Target, a flavodoxin-like domain-containing protein: MGKIIVIYHSQQYGNTRMLAEALAEGAREAGAEVNLINTNERRVTLEEFLSADGVAIGTPDYFSYVAGTVKTFFDDIYQWDQSGKPVKGKPAVLFFSCGGGGKVRQPFESLAQRFFQQVGETVGSERPISNEAKKKCLALGKELVKNLSKRASKK

Starting minibinder: HNEEHFTKEELAEQLEAVGDSGIDPEQLFEMALYAYENGYISKAKFAKFSELYKKDPKGFAKERKELYKELKS

The two are predicted to dock like this:
């Protein structure tokens, strides 16, 4: 019965949204409650973040970097940590969309490792988004939820 | 809808979000090229950025403020 937030930046019909929705479907199929947050539309609140047991983070590759609103999400976590909030160490999965090369991978993983424990491998997908890419993101969502169950059983 | 498009303002916002510290010369050049291809900066300005990038990538990285100024003009 884990709570997952899926945080991503995308336009309404964008490629990253398609990956985020597939990931959310996989997490729901594995039994998680999922909250999808498009950072292009709004910021993640502290309350929403703290309530999540696991996090999925998705970004397009914008000039070999994360989308600006995804950077803001990481900056918000930094500020919360500096103010003493217990925001570090959640399990997270990472995904991105790109036009080619996927140079966003390294800076994205570097930002995430400051605050999260990454589960599985980062899934990168070139546009146009294929059914195979969606299947990988669906599996990544399931993997995150299975990790949450594993953590609970060890306690 | 496999391609995302940046308005002049959105490109400026993305450039600002990257920050000053440690900006990759290649990353900055990609943004300058995008700006030129979409008519946000002049051919003469892009030629200047391109020449500097080729000769002195680290020096070009310091031109972040100049590119931002062009995008806000």

All structures and binding effects here are computed predictions that await experimental testing.

## Mutant 1

Problem: Binder H5 grazes target Q11, and binder M31 rests on target F63. What do H5Y and M31W do?

Solution: A much weaker binder is expected, so the starting design remains the reference. No reliable pose emerges; tryptophan may crowd target F63.

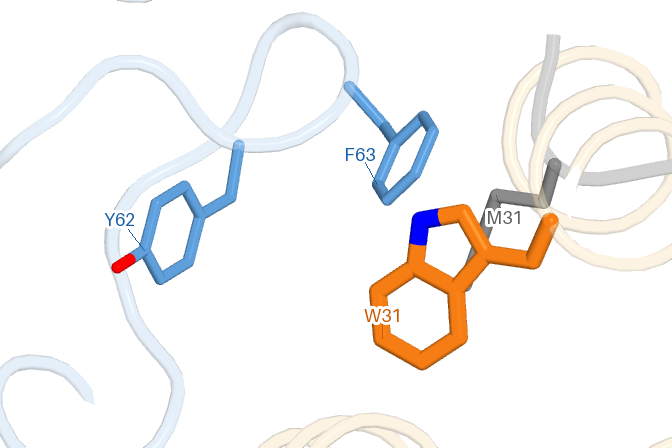
M31W near target Y62 and F63, with the old side chain gray, the new orange and target residues blue. Only one of the repeated predictions is pictured each time, with dashes for its possible hydrogen bonds; only those that persist from model to model count as bonds in the text.

## Mutant 2

Problem: Binder E3 brushes target R127, while binder F6 lies against target Y62 and F63. How do E3Q and F6S fare?

Solution: This mutant is expected to be a far weaker binder. Its placement is uncertain, possibly because serine cannot cover the two aromatic rings.

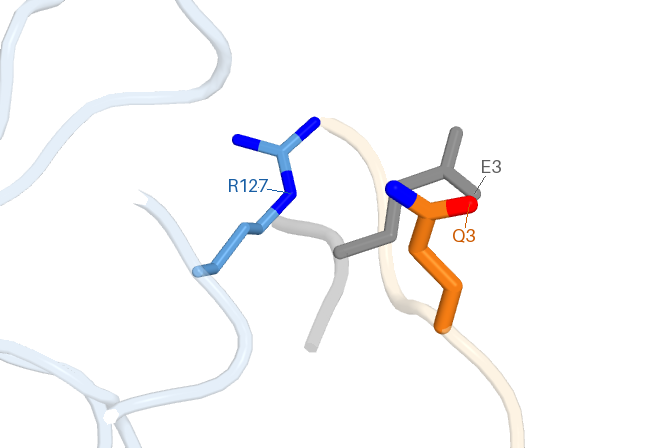
E3Q beside target R127, overlaid on the reference pose.

## Mutant 3

Problem: What if E26I and M31R replace a salt bridge to target K103 and a contact with target F63?

Solution: Expect a much weaker binder. No convincing complex forms, perhaps because charged arginine suits the nonpolar ring poorly.

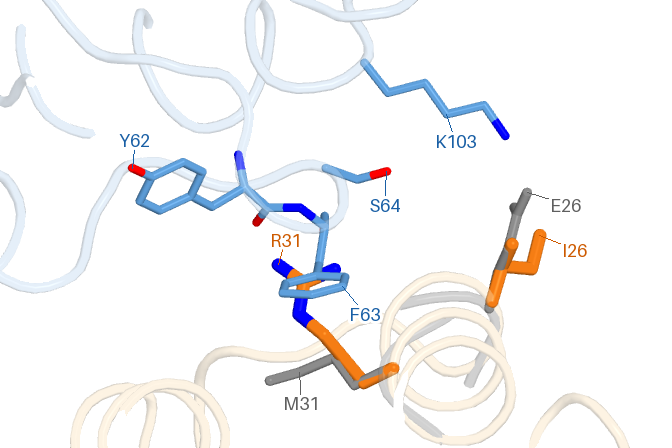
M31R and E26I near target F63 and K103, overlaid on the reference pose.

## Mutant 4

Problem: Binder E26 pairs with target K103, and binder Q27 hydrogen-bonds to target F63's backbone. What follows from E26N and Q27E?

Solution: An about equally strong binder is expected, and the reference stays. Binder E27 contacts target F63 and hydrogen-bonds to target S64. Binder N26 has no steady partner, suggesting the salt bridge is dispensable.

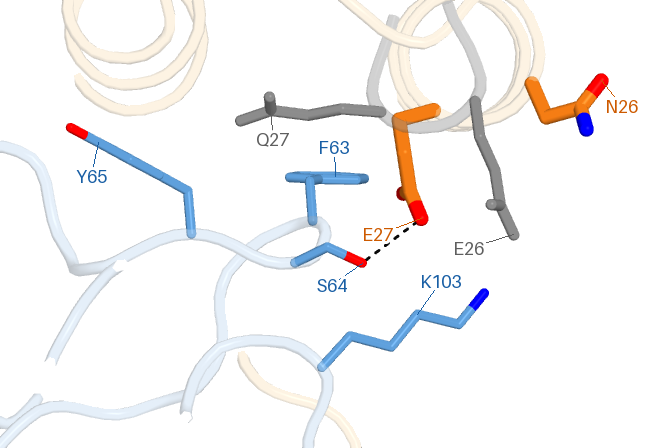
Q27E and E26N with target F63, S64 and K103.

## Mutant 5

Problem: In the binder's first helix, V18 meets target Y65; in its second, E30 skims target F63 and S64. What do V18W and E30S do?

Solution: The mutant is expected to be a stronger binder and becomes the reference. Binder W18 spans target Y62, F63 and Y65 and hydrogen-bonds to target V66's backbone, while binder S30 hardly makes contact. Broader aromatic coverage may explain the gain, though removing a charge could contribute.

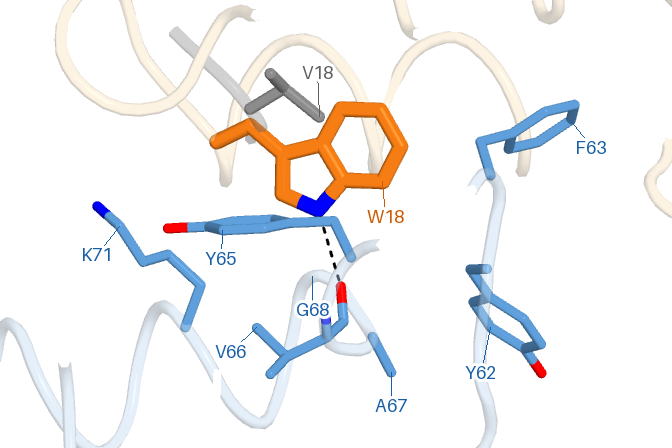
V18W among target Y62, F63, Y65 and V66.

## Mutant 6

Problem: Binder E10 and E26 lightly touch target Q11 and K103, respectively. How do E10P and E26D fare?

Solution: A far weaker binder is expected. There is no dependable pose; proline may disrupt the first helix.

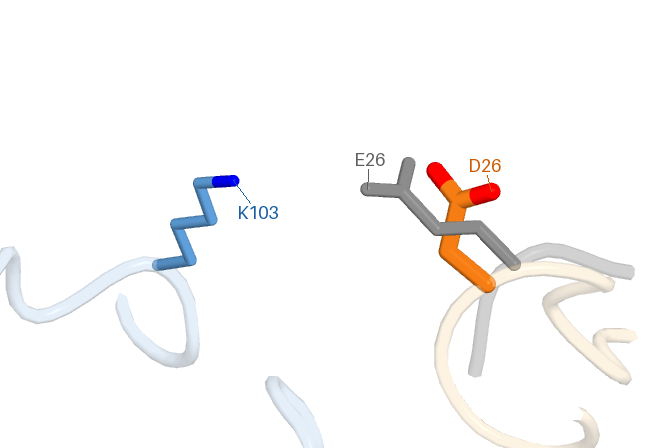
E26D near target K103, overlaid on the reference pose.

## Mutant 7

Problem: Binder H1 grazes target Y13, and binder W18 covers target Y62, F63 and Y65. What comes of H1Q and W18A?

Solution: The pair is expected to give a weaker binder. The pose shifts, and binder A18 keeps only target Y65. Lost packing is a likely cause, and binder D20 also approaches the like-charged target D75.

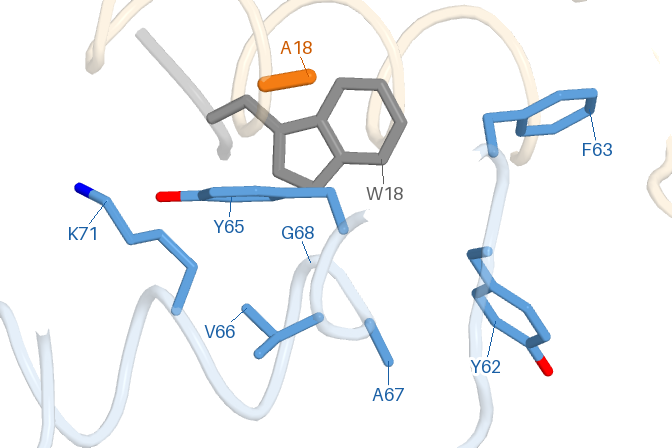
W18A with target Y62, F63 and Y65.

## Mutant 8

Problem: Binder Q14 contacts target Y62 and hydrogen-bonds to target G68's backbone; binder S30 brushes target F63. What about Q14K and S30D?

Solution: Expect a much weaker binder. It cannot be placed reliably, perhaps because both new charges face a largely uncharged patch.

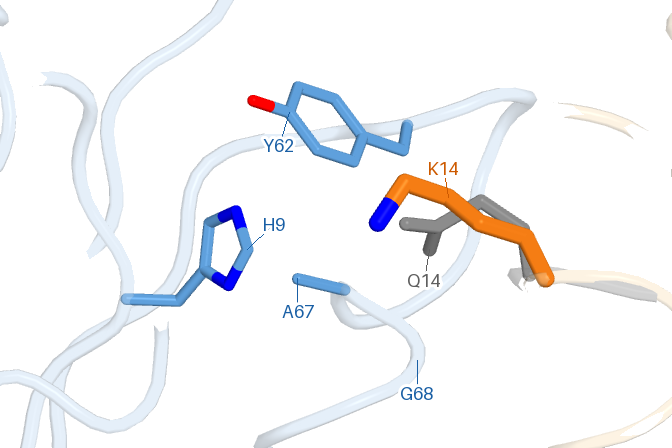
Q14K near target Y62 and G68.

## Mutant 9

Problem: Binder F6 sits against target Y62 and F63, and binder Q27 now against target Y65. What do F6Y and Q27E do?

Solution: The expected result is a far weaker binder. Binder Y6 keeps both rings, binder E27 moves to target F63 and S64, and binder W18 loses target Y62. Q27E was tolerated in mutant 4, so the added hydroxyl is the likelier cause.

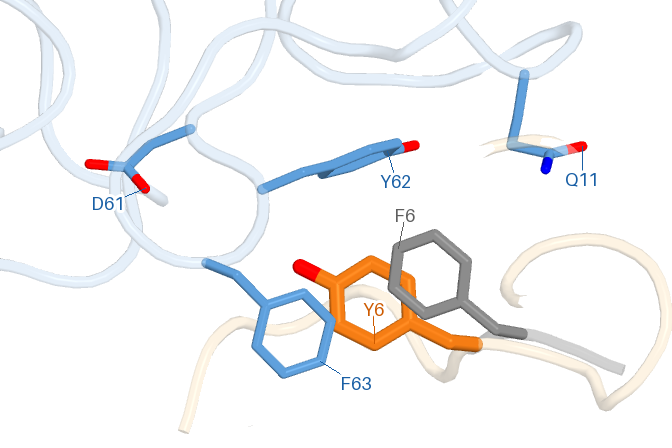
F6Y beside target D61, Y62 and F63.

## Mutant 10

Problem: Binder W18 spans three target rings, while binder S30 just reaches target F63. How do W18A and S30Y fare?

Solution: They are expected to make a much weaker binder. In a shifted pose, binder Y30 rests on target F63, but binder A18 only skims target G68 and T72. The new contacts apparently cannot replace tryptophan's.

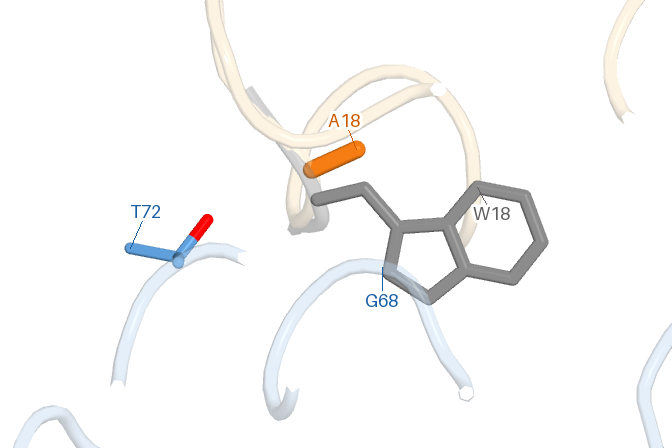
W18A near target G68 and T72, with the reference overlaid on the new pose.

## Mutant 11

Problem: Binder W18 and Q27 share target Y65 as a partner. What happens with W18I and Q27I?

Solution: A weaker binder is expected. The pose moves, with binder I18 on target Y65 alone and binder I27 on target F63 and S64. Isoleucine, branched close to the backbone, may fit these helical sites poorly.

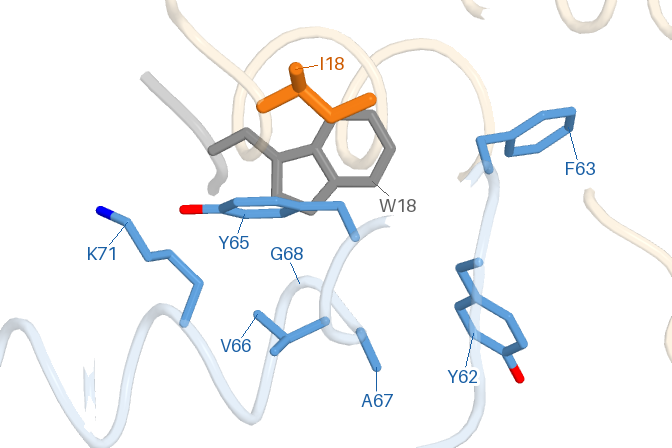
W18I with target Y62, F63 and Y65.

## Mutant 12

Problem: What if F6L and Q27I alter the binder's contacts with target Y62 and F63, and with target Y65, respectively?

Solution: This mutant is expected to be a weaker binder. Binder L6 retains both rings, but binder I27 makes little contact and binder W18 loses target Y62, F63 and V66, suggesting looser packing overall.

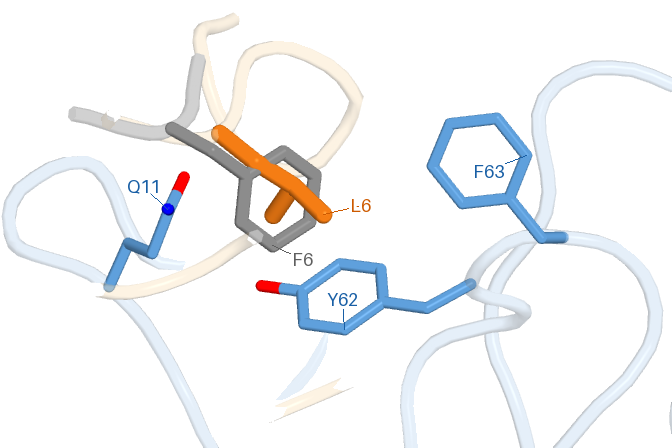
F6L beside target Y62 and F63.

## Mutant 13

Problem: Binder N2 brushes target Y13, N15, R127 and P128, and binder W18 covers the aromatic patch. What do N2M and W18A do?

Solution: Expect a weaker binder. Binder M2 stays peripheral, and binder A18 touches only target Y65. Lost packing probably outweighs a new salt bridge from binder D20 to target K71.

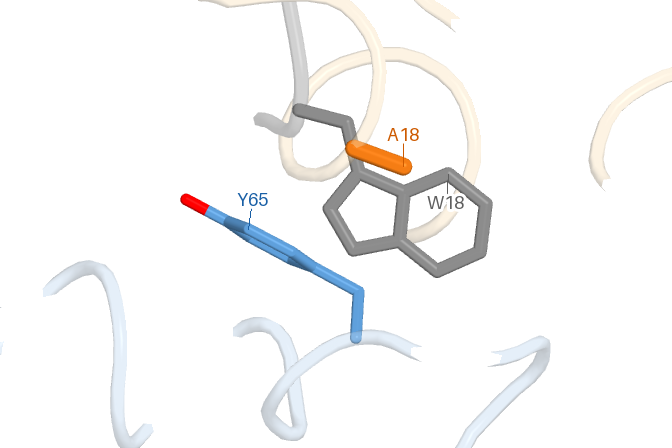
W18A beside target Y65, with the reference overlaid on the new pose.

## Mutant 14

Problem: Binder loop residue F6 meets target Y62 and F63, and binder helix residue L11 also meets F63. How do F6I and L11I fare?

Solution: A stronger binder is expected, and both edits enter the reference. The isoleucines keep the same partners, while binder E4 and E10 gain hydrogen bonds to target N15 and H9. Reshaped packing may seat this region better, although binder W18 loses target Y62 and F63.

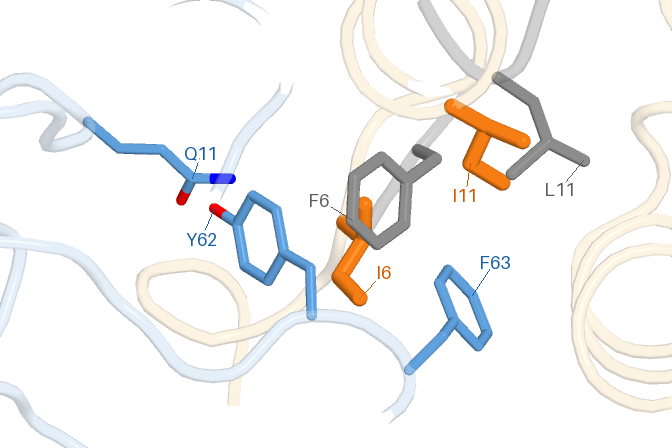
F6I and L11I with target Y62 and F63.

## Mutant 15

Problem: Binder H5's backbone hydrogen-bonds to target Q11, and binder I6 lies on target Y62 and F63. What follows from H5K and I6F?

Solution: The mutant is expected to be a far weaker binder. Those contacts persist, but the hydrogen bonds to target N15 and H9 vanish, suggesting that isoleucine helps position its neighbours.

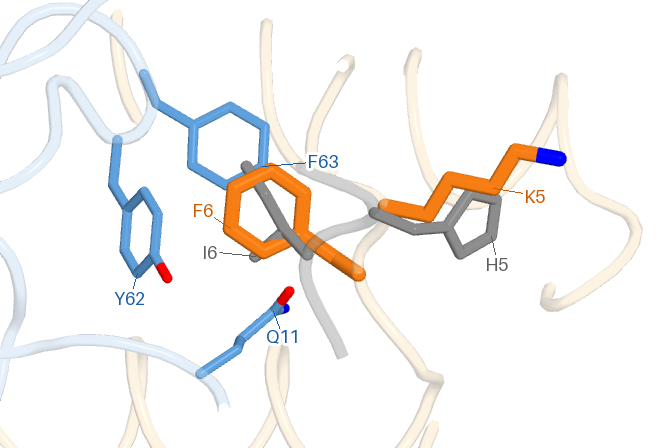
I6F and H5K near target Q11, Y62 and F63.

## Mutant 16

Problem: Binder W18 now rests only on target Y65, and binder S30 grazes target F63. What comes of W18L and S30W?

Solution: Together they are expected to give a stronger binder, which becomes the reference. Binder L18 holds target Y65, and binder W30 settles against target F63. Leucine probably suffices here, while tryptophan buries more surface.

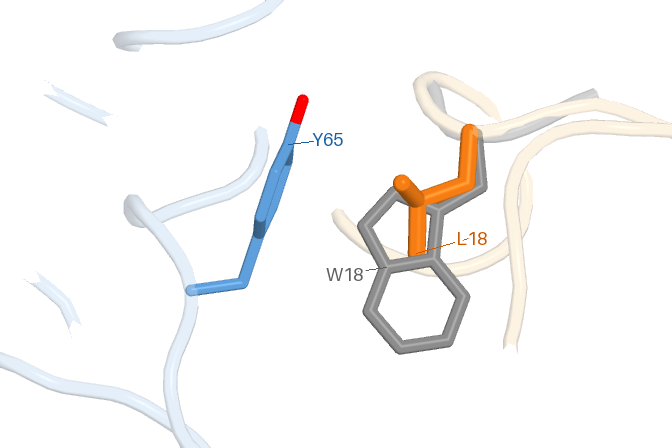
W18L beside target Y65.

## Mutant 17

Problem: Binder E10 hydrogen-bonds to target H9, Q11 and Y62; binder A17 touches target G68 and K71. What do E10F and A17D do?

Solution: A much weaker binder is expected. No trustworthy pose appears; phenylalanine cannot make those bonds, and aspartate may not fit alanine's space.

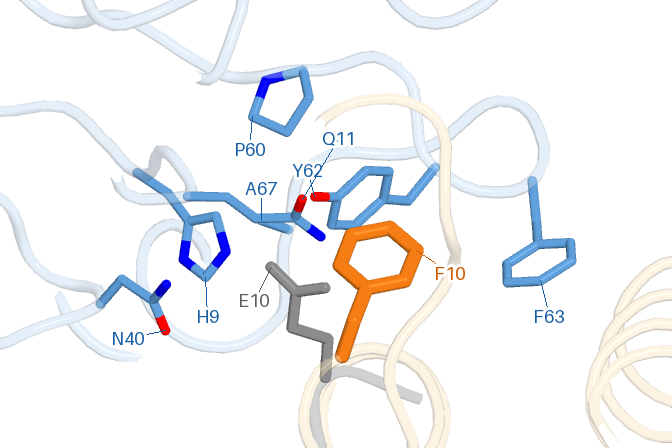
E10F near target H9, Q11 and Y62, overlaid on the reference pose.

## Mutant 18

Problem: Binder I6 contacts target Y62 and F63, and binder Q27 hydrogen-bonds to target F63's backbone. How do I6Y and Q27L fare?

Solution: Expect a far weaker binder. Its position is unresolved; tyrosine may crowd the rings, and leucine's side chain cannot hydrogen-bond.

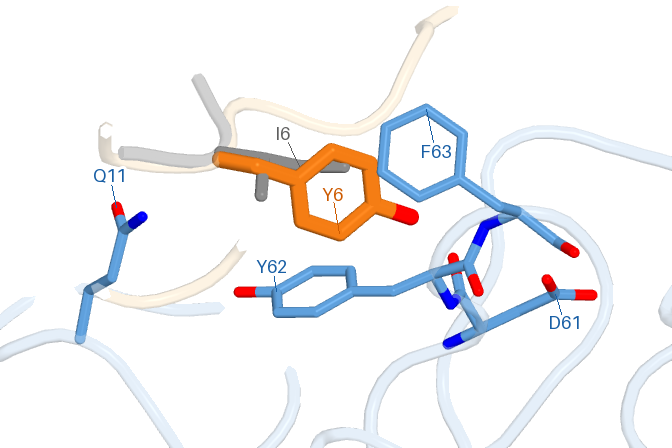
I6Y near target Y62 and F63, overlaid on the reference pose.

## What the target wants

Mutant 16 is the best design, carrying F6I, L11I, V18L and E30W. It has a confidently modelled interface and is expected to be a far stronger binder than the start.

Final sequence: HNEEHITKEEIAEQLEALGDSGIDPEQLFWMALYAYENGYISKAKFAKFSELYKKDPKGFAKERKELYKELKS

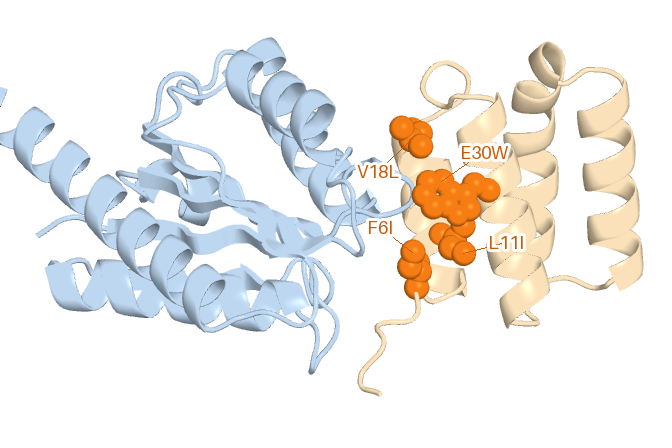
The final complex, with the target pale blue, the binder pale orange and changed side chains as orange spheres.

The predictions favor nonpolar cover for the target's aromatic loop. Target F63 is surrounded by binder I6, I11, W30, M31 and Y34, with I6 also reaching target Y62. Binder L18 covers target Y65, and small binder A17 fits against target G68 and K71.

Around this core, they favor hydrogen-bonding side chains: binder E4 to target N15 and Y62, binder E10 to target H9, Q11 and Y62, and binder Q14 and Q27 to the loop's backbone.

Because edits came in pairs, individual effects are inferred. On the binder, the predictions discourage serine or tyrosine at position 6, proline or phenylalanine at 10, alanine at 18, and new charges at 14, 17 or 31.